# Reading the interface between a minibinder and a MarR regulator

The target, a MarR family transcriptional regulator from Gammaproteobacteria: MTSPILSSELRRFIYTIDSIPELEAMLLLHQVLTQVWDENSIAKRLYVSNQDAAVMLQKIAAAGICRVVQEPSQGFIYHPASDELGELIDQLAIYYPRNLIEVTNMIHSKASSSSRVQQFADAFKFFKDK

The starting design, a 72-residue minibinder: SDEEARRILRKKLRDFRYVGRIIIEALARGIDRELARRKLRELFDYLASQPPRQQRAFKRLRRRLERMLARL

This is the structural model for those sequences.
């Protein structure tokens, strides 16, 4: 299979991503499991400020995708908190390069989608038996 | 609001700039050039399909990407 199908889980995961640079940072970490990245190296590779790189790396670590290390150098290394999360990143790494425009569009549609989902969720609470 | 709409547009332009750069870097490396050319055409078609009120910004983005191509 040369292209994965966009599963419901992968779709939901993509909707949690805030920007393409953030997605790219996840995939840089994923690409070489032993490579340590810091704010400066991410910023240079992705053409973002060191401040933006630091924010992205902290968010990615908080999501359980990478962890802070001191050895072999100070920074962040790919470390998914669960097998399921690791599988989602594996799928993203395959899907995204083949579907660049679709994924970018999904990231930017989430504000409107999130608002609609929240409206339905609130209405559902009022009409739901439980 | 006008403020939120401008913010969303800026994020969208930033992200499609990254996508365009990825495709152009693939062309520069020479790996699978026909695929990269096809994706670039898809990108330009998608940018042209954006709402009329945003077309000036997306045409500017296209010109930026074309300049990057020309330096290859």
């Amino acid at each position: 299979m040369t292209s994965p199908i966009l599963s419901s889980e992968l779709r939901r995961f993509i909707y949690t991503i805030d920007s393409i640079p953030e997605l790219e940072a996840m995939l840089l970490l994923h690409q070489v499991l032993t490579q340590v990245w810091d704010e400066n190296s991410i910023a240079k590779r992705l053409y973002v400020s060191n401040q933006d790189a630091a924010v992205m790396l902290q968010k990615i670590a908080a999501a359980g995708i990478c962890r802070v290390v001191q050895e072999p150098s100070q920074g962040f290394i790919y470390h998914p908190a669960s097998d399921e999360l690791g599988e989602l990143i594996d799928q993203l790494a395959i899907y995204y390069p083949r579907n660049l425009i679709e994924v970018t569009n999904m990231i930017h549609s989430k504000a409107s989608s999130s608002s609609r989902v929240q409206q339905f969720a609130d209405a559902f609470k009022f009409f739901k038996d439980k | 609001s006008d403020e939120e709409a401008r913010r969303i547009l800026r994020k969208k332009l930033r992200d499609f700039r990254y996508v365009g750069r990825i495709i152009i870097e693939a062309l520069a490396r020479g790996i699978d050039r026909e695929l990269a050319r096809r994706k670039l055409r898809e990108l330009f078609d998608y940018l042209a399909s954006q709402p009329p009120r945003q077309q000036r910004a997306f045409k500017r983005l296209r010109r930026r990407l074309e300049r990057m191509l020309a330096r290859l």

The site combines nonpolar target side chains (I20, P21, L46, L100, I101) with polar and aromatic ones (D18, S19, Y47, T104, N105, H108). Binder helix 1 runs across it, while helix 2 meets target R98, I101 and N105. Every structure and binding outcome here comes from computation, not experiment.

Mutations are always in the binder, and each mutant is built on the best design so far and compared with it.

## Helix 1 and the center of the site

What does R14I+R21L do to the starting design? Computed binding goes down sharply. In helix 1, R14 only grazes target S19, while R21 lies against target Y47, a ring that suits arginine's flat, charged tip. The model cannot place the mutant reliably, and neither mutation can be blamed alone.

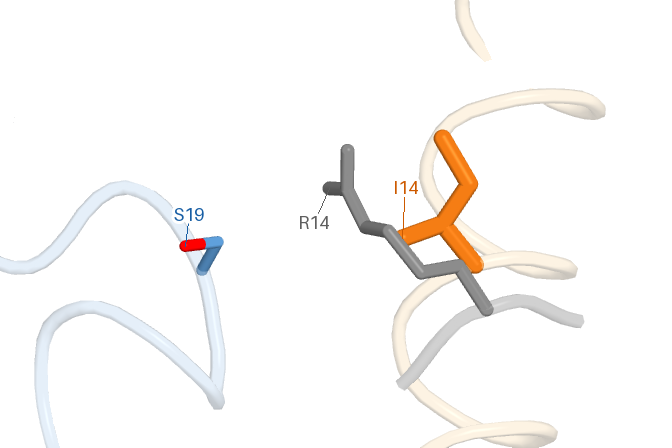
R14I beside target S19, with the old side chain gray, the new one orange and target residues blue. These views use one predicted model apiece and draw its polar contacts as dashes; some don't hold up in repeat predictions, and the text doesn't count them.

How does F16V fare? It is predicted to weaken binding greatly. The F16 ring rests on target I101 and T104. The mutant's pose is uncertain, but valine is probably too short to cover that surface, and it also favors helices less.

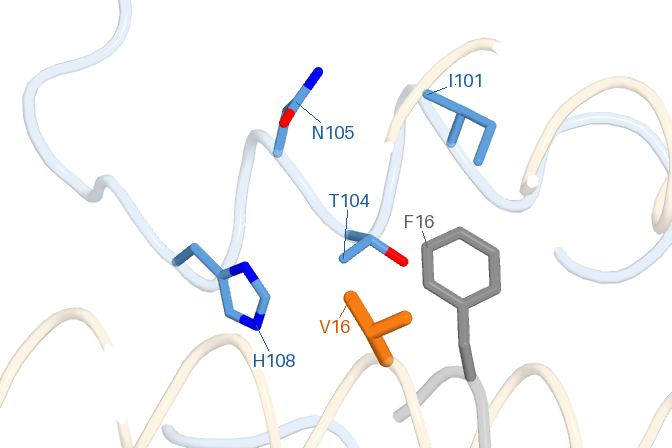
F16V with target I101, T104, N105 and H108.

And F16L, at the same position? Predicted affinity falls, though less steeply, again without a dependable pose. Leucine is nonpolar and longer than valine. Together, the two results suggest that target I101 and T104 reward a large, broad side chain.

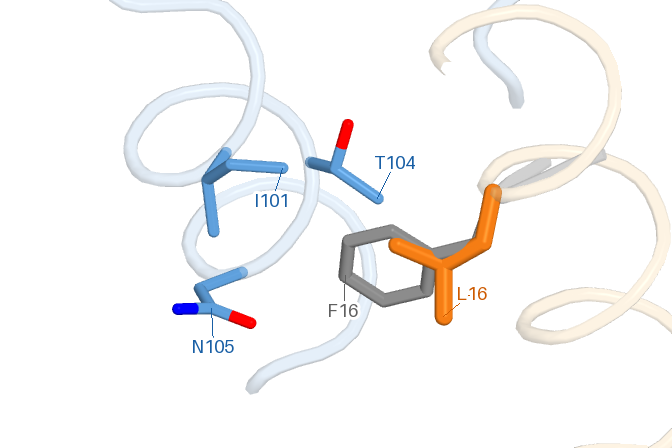
F16L with target I101, T104 and N105.

What follows from K11Q+E42A? The pair is predicted to destabilize the complex. Binder K11 forms a salt bridge with target D18, which neutral glutamine cannot keep, and E42 in helix 2 only brushes target I101. With two mutations and no clear pose, the cause stays open.

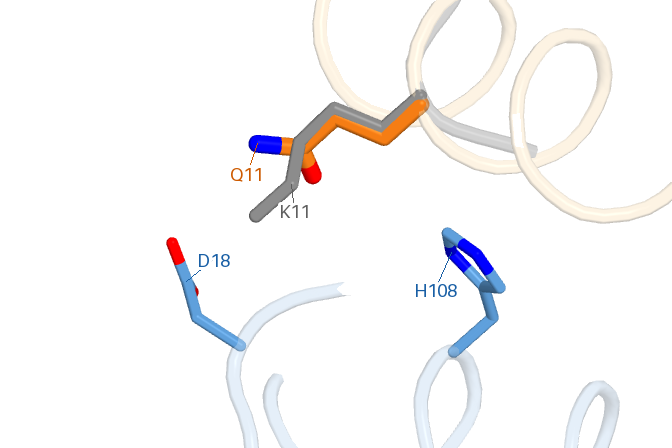
K11Q near target D18 and H108.

What about K11L alone? This mutant is less likely to bind, by the model, and its placement is unsettled. Leucine offers target D18 no charge, so the lost salt bridge is a plausible cost, one shared with K11Q.

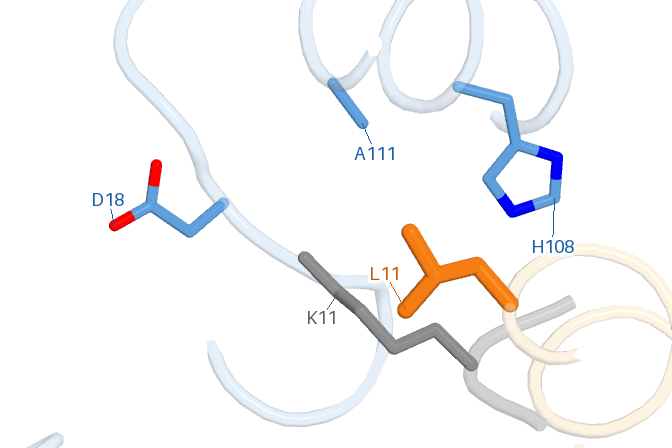
K11L with target D18, H108 and A111.

Which way does D15A move the prediction? Computed binding goes up, making this the best design so far. Binder D15 touches target S19, I20 and H108, hydrogen bonding to H108 and the I20 backbone, whereas alanine just skims target T104 and H108.

The pose shifts, bringing binder F16 to target N105, V19 to target I20 and I22 to target Y47. Binder K11 loses its salt bridge, L43 leaves target I101, and Y46 no longer rests against target N105. The gain may come from this reseating more than from alanine's own contacts.

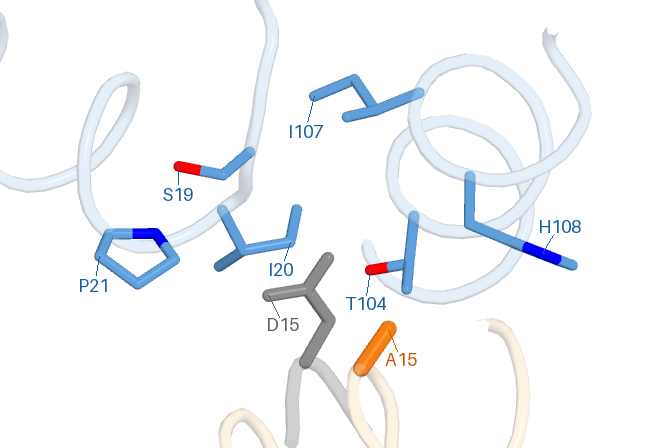
D15A among target S19, I20, T104 and H108.

## From target H108 to target Y47

With D15A in place, what is the effect of K12A? Predicted affinity falls steeply. Binder K12 lies against target H108, and lysine's long carbon chain can cover a ring in a way that a methyl group cannot. That loss is a likely cause, although the mutant has no trustworthy pose.

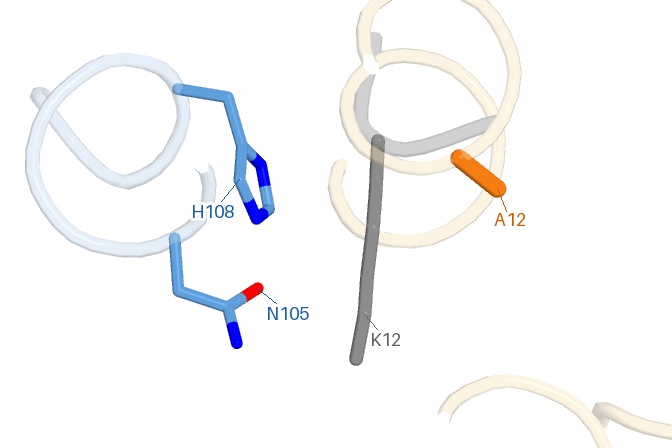
K12A near target N105 and H108.

How does the complex respond to R21E+I22W? It is predicted to be strongly destabilized. Both original helix 1 residues lean on target Y47. Glutamate reverses a charge and tryptophan adds much bulk, so either could spoil the fit, but the uncertain structure cannot tell us which.

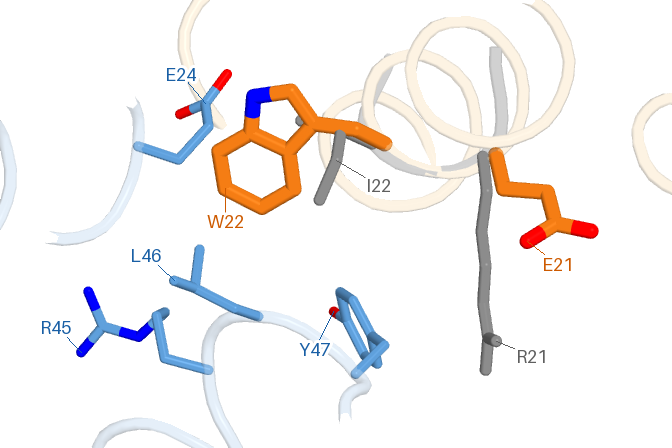
R21E+I22W with target E24, R45, L46 and Y47.

What happens with Y18I? Computed binding drops a long way. Binder Y18 nestles against target I20 and P21 and hydrogen bonds to the backbone of target L46. Isoleucine keeps the nonpolar character but has neither ring nor hydroxyl, which may be why the model finds no secure position for the binder.

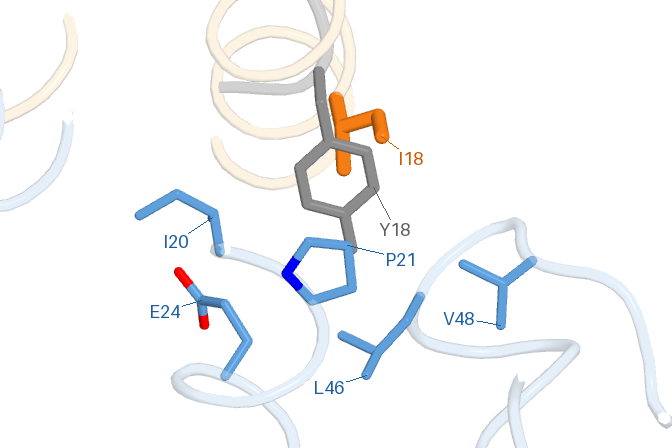
Y18I with target I20, P21, E24 and L46.

Where does K11D+V19Y lead? The mutant is far less likely to bind, by the model, and docks ambiguously. Binder K11 now makes only glancing contact with target H108, K110 and A111, while V19 sits against target I20 and L100. Tyrosine could crowd that spot and aspartate could repel target D18, but their effects cannot be separated.

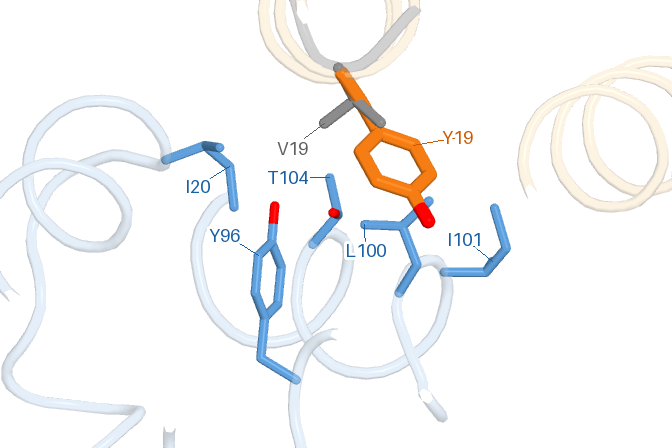
V19Y among target I20, Y96, L100 and T104.

What does Y18E bring? It is predicted to weaken binding severely, leaving the pose in doubt. Glutamate puts a charge where the ring meets target I20 and P21, and it cannot donate a hydrogen bond to a backbone carbonyl. Read with Y18I, this suggests that the position needs tyrosine's combination of a flat surface and a polar tip.

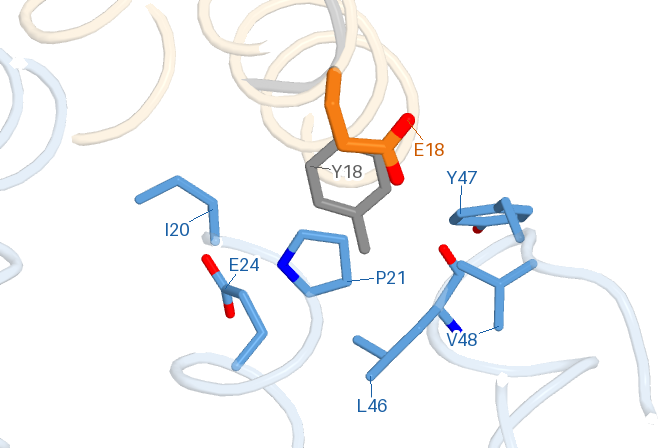
Y18E with target I20, P21, E24 and L46.

## Helix 2 and the edge of the site

What comes of K39H in helix 2? Predicted affinity rises substantially, and D15A+K39H becomes the best design so far. Lysine here touches target P97 and L100. Histidine keeps those contacts and adds a hydrogen bond to the P97 backbone, perhaps because its compact ring holds a polar nitrogen in place better than a flexible chain does. Elsewhere, binder V19 gains contact with target T104, and E42 leaves target I101.

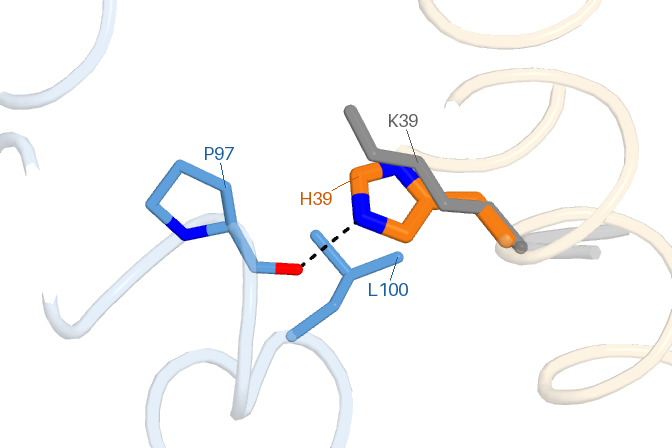
K39H beside target P97 and L100.

How does R29I compare? Computed binding goes down markedly. Binder R29, in helix 1, hydrogen bonds to target Y47 while sitting near the like charge of target R45. Isoleucine makes no lasting contact, and the pose shifts: binder L35, R38 and H39 engage target R98, but I22 leaves target L46 and Y47, and E25 also leaves Y47. Losing the hold on Y47 seems to outweigh any relief from repulsion.

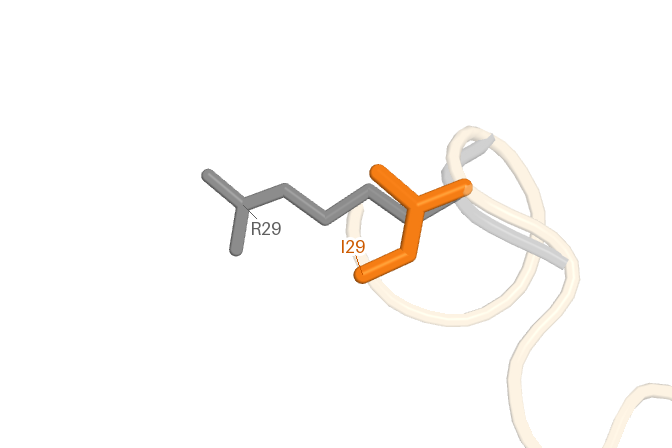
R29I, with no target residue near enough to be drawn.

## Around target I20 and L100

What is the result of A15D+L72Q? The pair is predicted to strengthen binding, so the best design so far now carries K39H+L72Q. Where alanine touches only target H108, the restored aspartate meets S19, I20 and H108 and regains its hydrogen bonds to H108 and the I20 backbone. Position 72, at the binder's tail, has no steady contact before or after.

The binder shifts, with L35 meeting target R98, and R38 and H39 hydrogen bonding to its backbone. Binder F16 leaves target I101, and I22 leaves target L46 and Y47. Aspartate may suit the pose available with H39 better than the starting one, but L72Q comes with it, so the credit cannot be assigned.

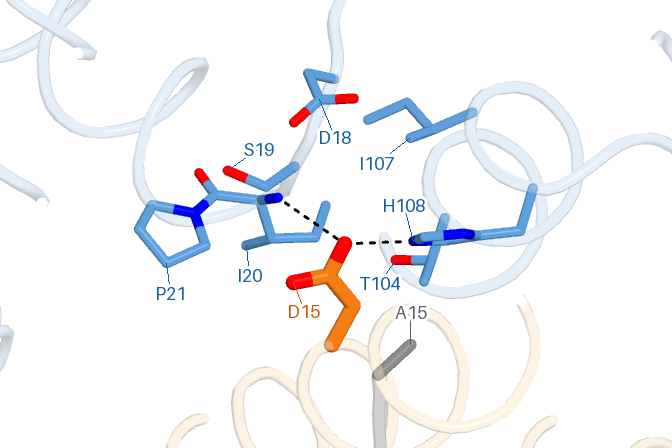
A15D among target S19, I20, T104 and H108.

What does V19W change? Predicted affinity falls sharply. Valine in this design touches target I20, while tryptophan also reaches Y96, L100 and T104 and hydrogen bonds to T104. Binder F16 trades target N105 for H108, and D15 loses target S19 and its hydrogen bond to the I20 backbone. The large ring appears to win its contacts by displacing its neighbors.

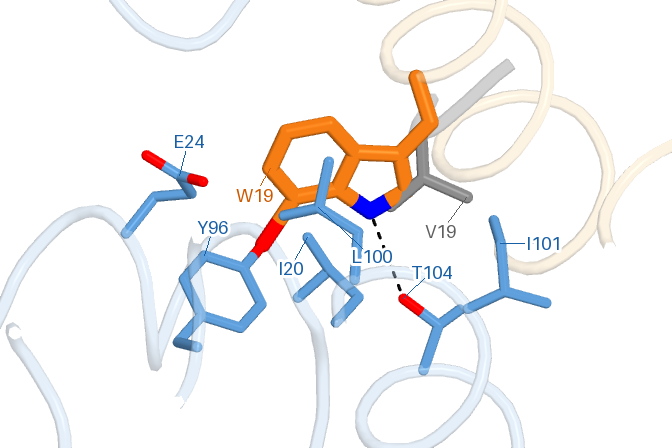
V19W with target I20, Y96, L100 and T104.

How about I8T? Computed binding stays about level, and the mutation is not kept. Neither side chain at this helix 1 position makes steady contact with the target, which probably explains why added polarity matters so little.

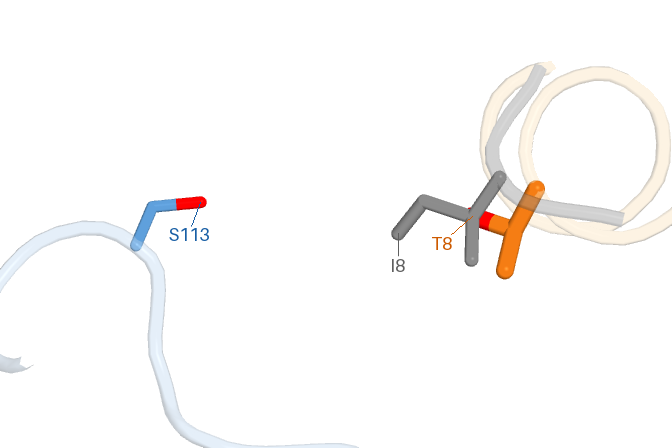
I8T near target S113.

What does the model make of D15N+H39Y? Computed binding goes far down, with no reliable pose. Asparagine removes the charge that binder D15 presents to target H108 and the I20 backbone. Tyrosine is longer than H39 and may not reproduce its hydrogen bonds to the backbone of target R98 and L100. Either mutation could be responsible.

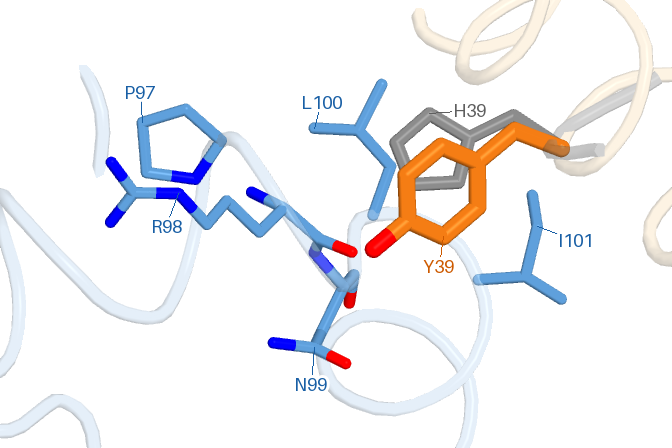
H39Y with target P97, R98, N99 and L100.

What is the outcome of D15H+F16P? The pair is predicted to destabilize the complex greatly, and the binder's position becomes uncertain. Histidine replaces the small carboxylate facing target I20 and H108. Proline removes the ring lying on target T104 and N105 and tends to break helices. Both are plausible causes, and this mutant isolates neither.

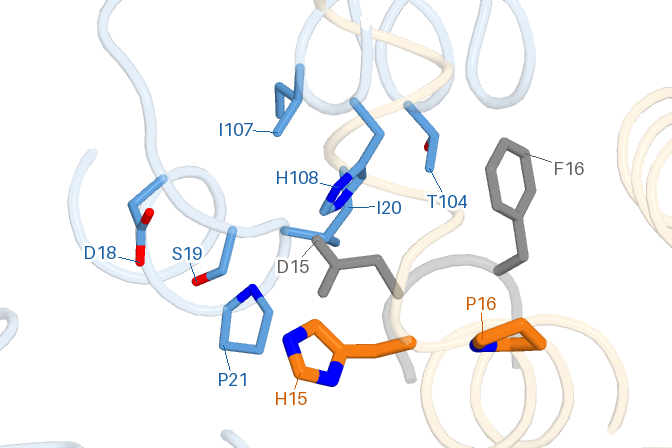
D15H+F16P with target S19, I20, T104 and H108.

## The interface as a whole

The best design overall differs from the start by K39H+L72Q. It has a confidently modelled interface and is predicted to bind much more strongly.

Its sequence: SDEEARRILRKKLRDFRYVGRIIIEALARGIDRELARRHLRELFDYLASQPPRQQRAFKRLRRRLERMLARQ

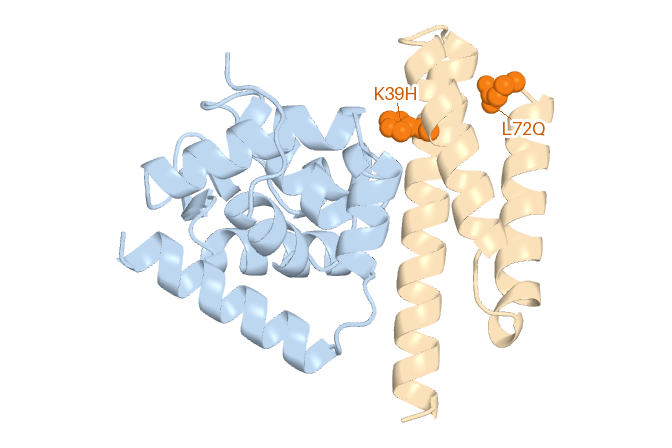
The final complex, with the target pale blue, the binder pale orange and the side chains that differ from the start as orange spheres.

On binder helix 1, the predictions favor a long side chain at 12 against target H108, phenylalanine at 16 over target T104 and N105, and tyrosine at 18 to cover target I20 and P21 and reach the L46 backbone. Position 19 seems to need a compact nonpolar residue beside target I20. Aspartate at 15 supplies hydrogen bonds to target H108 and the I20 backbone, although alanine is preferred in the starting context. Binder R21 and I23 add contacts with target Y47 and L100.

On helix 2, the predictions favor histidine at 39, next to the target backbone from P97 to L100. Binder L35 and R38 support it at target R98, E42 and L43 meet target I101, and Y46 hydrogen bonds to target N105.

The computed results argue against shortening binder K12, replacing the rings at 16 and 18, putting a bulky ring at 19, or swapping R29 for a nonpolar residue. They favor side chains that fit together in one pose over any that gain contacts at their neighbors' expense.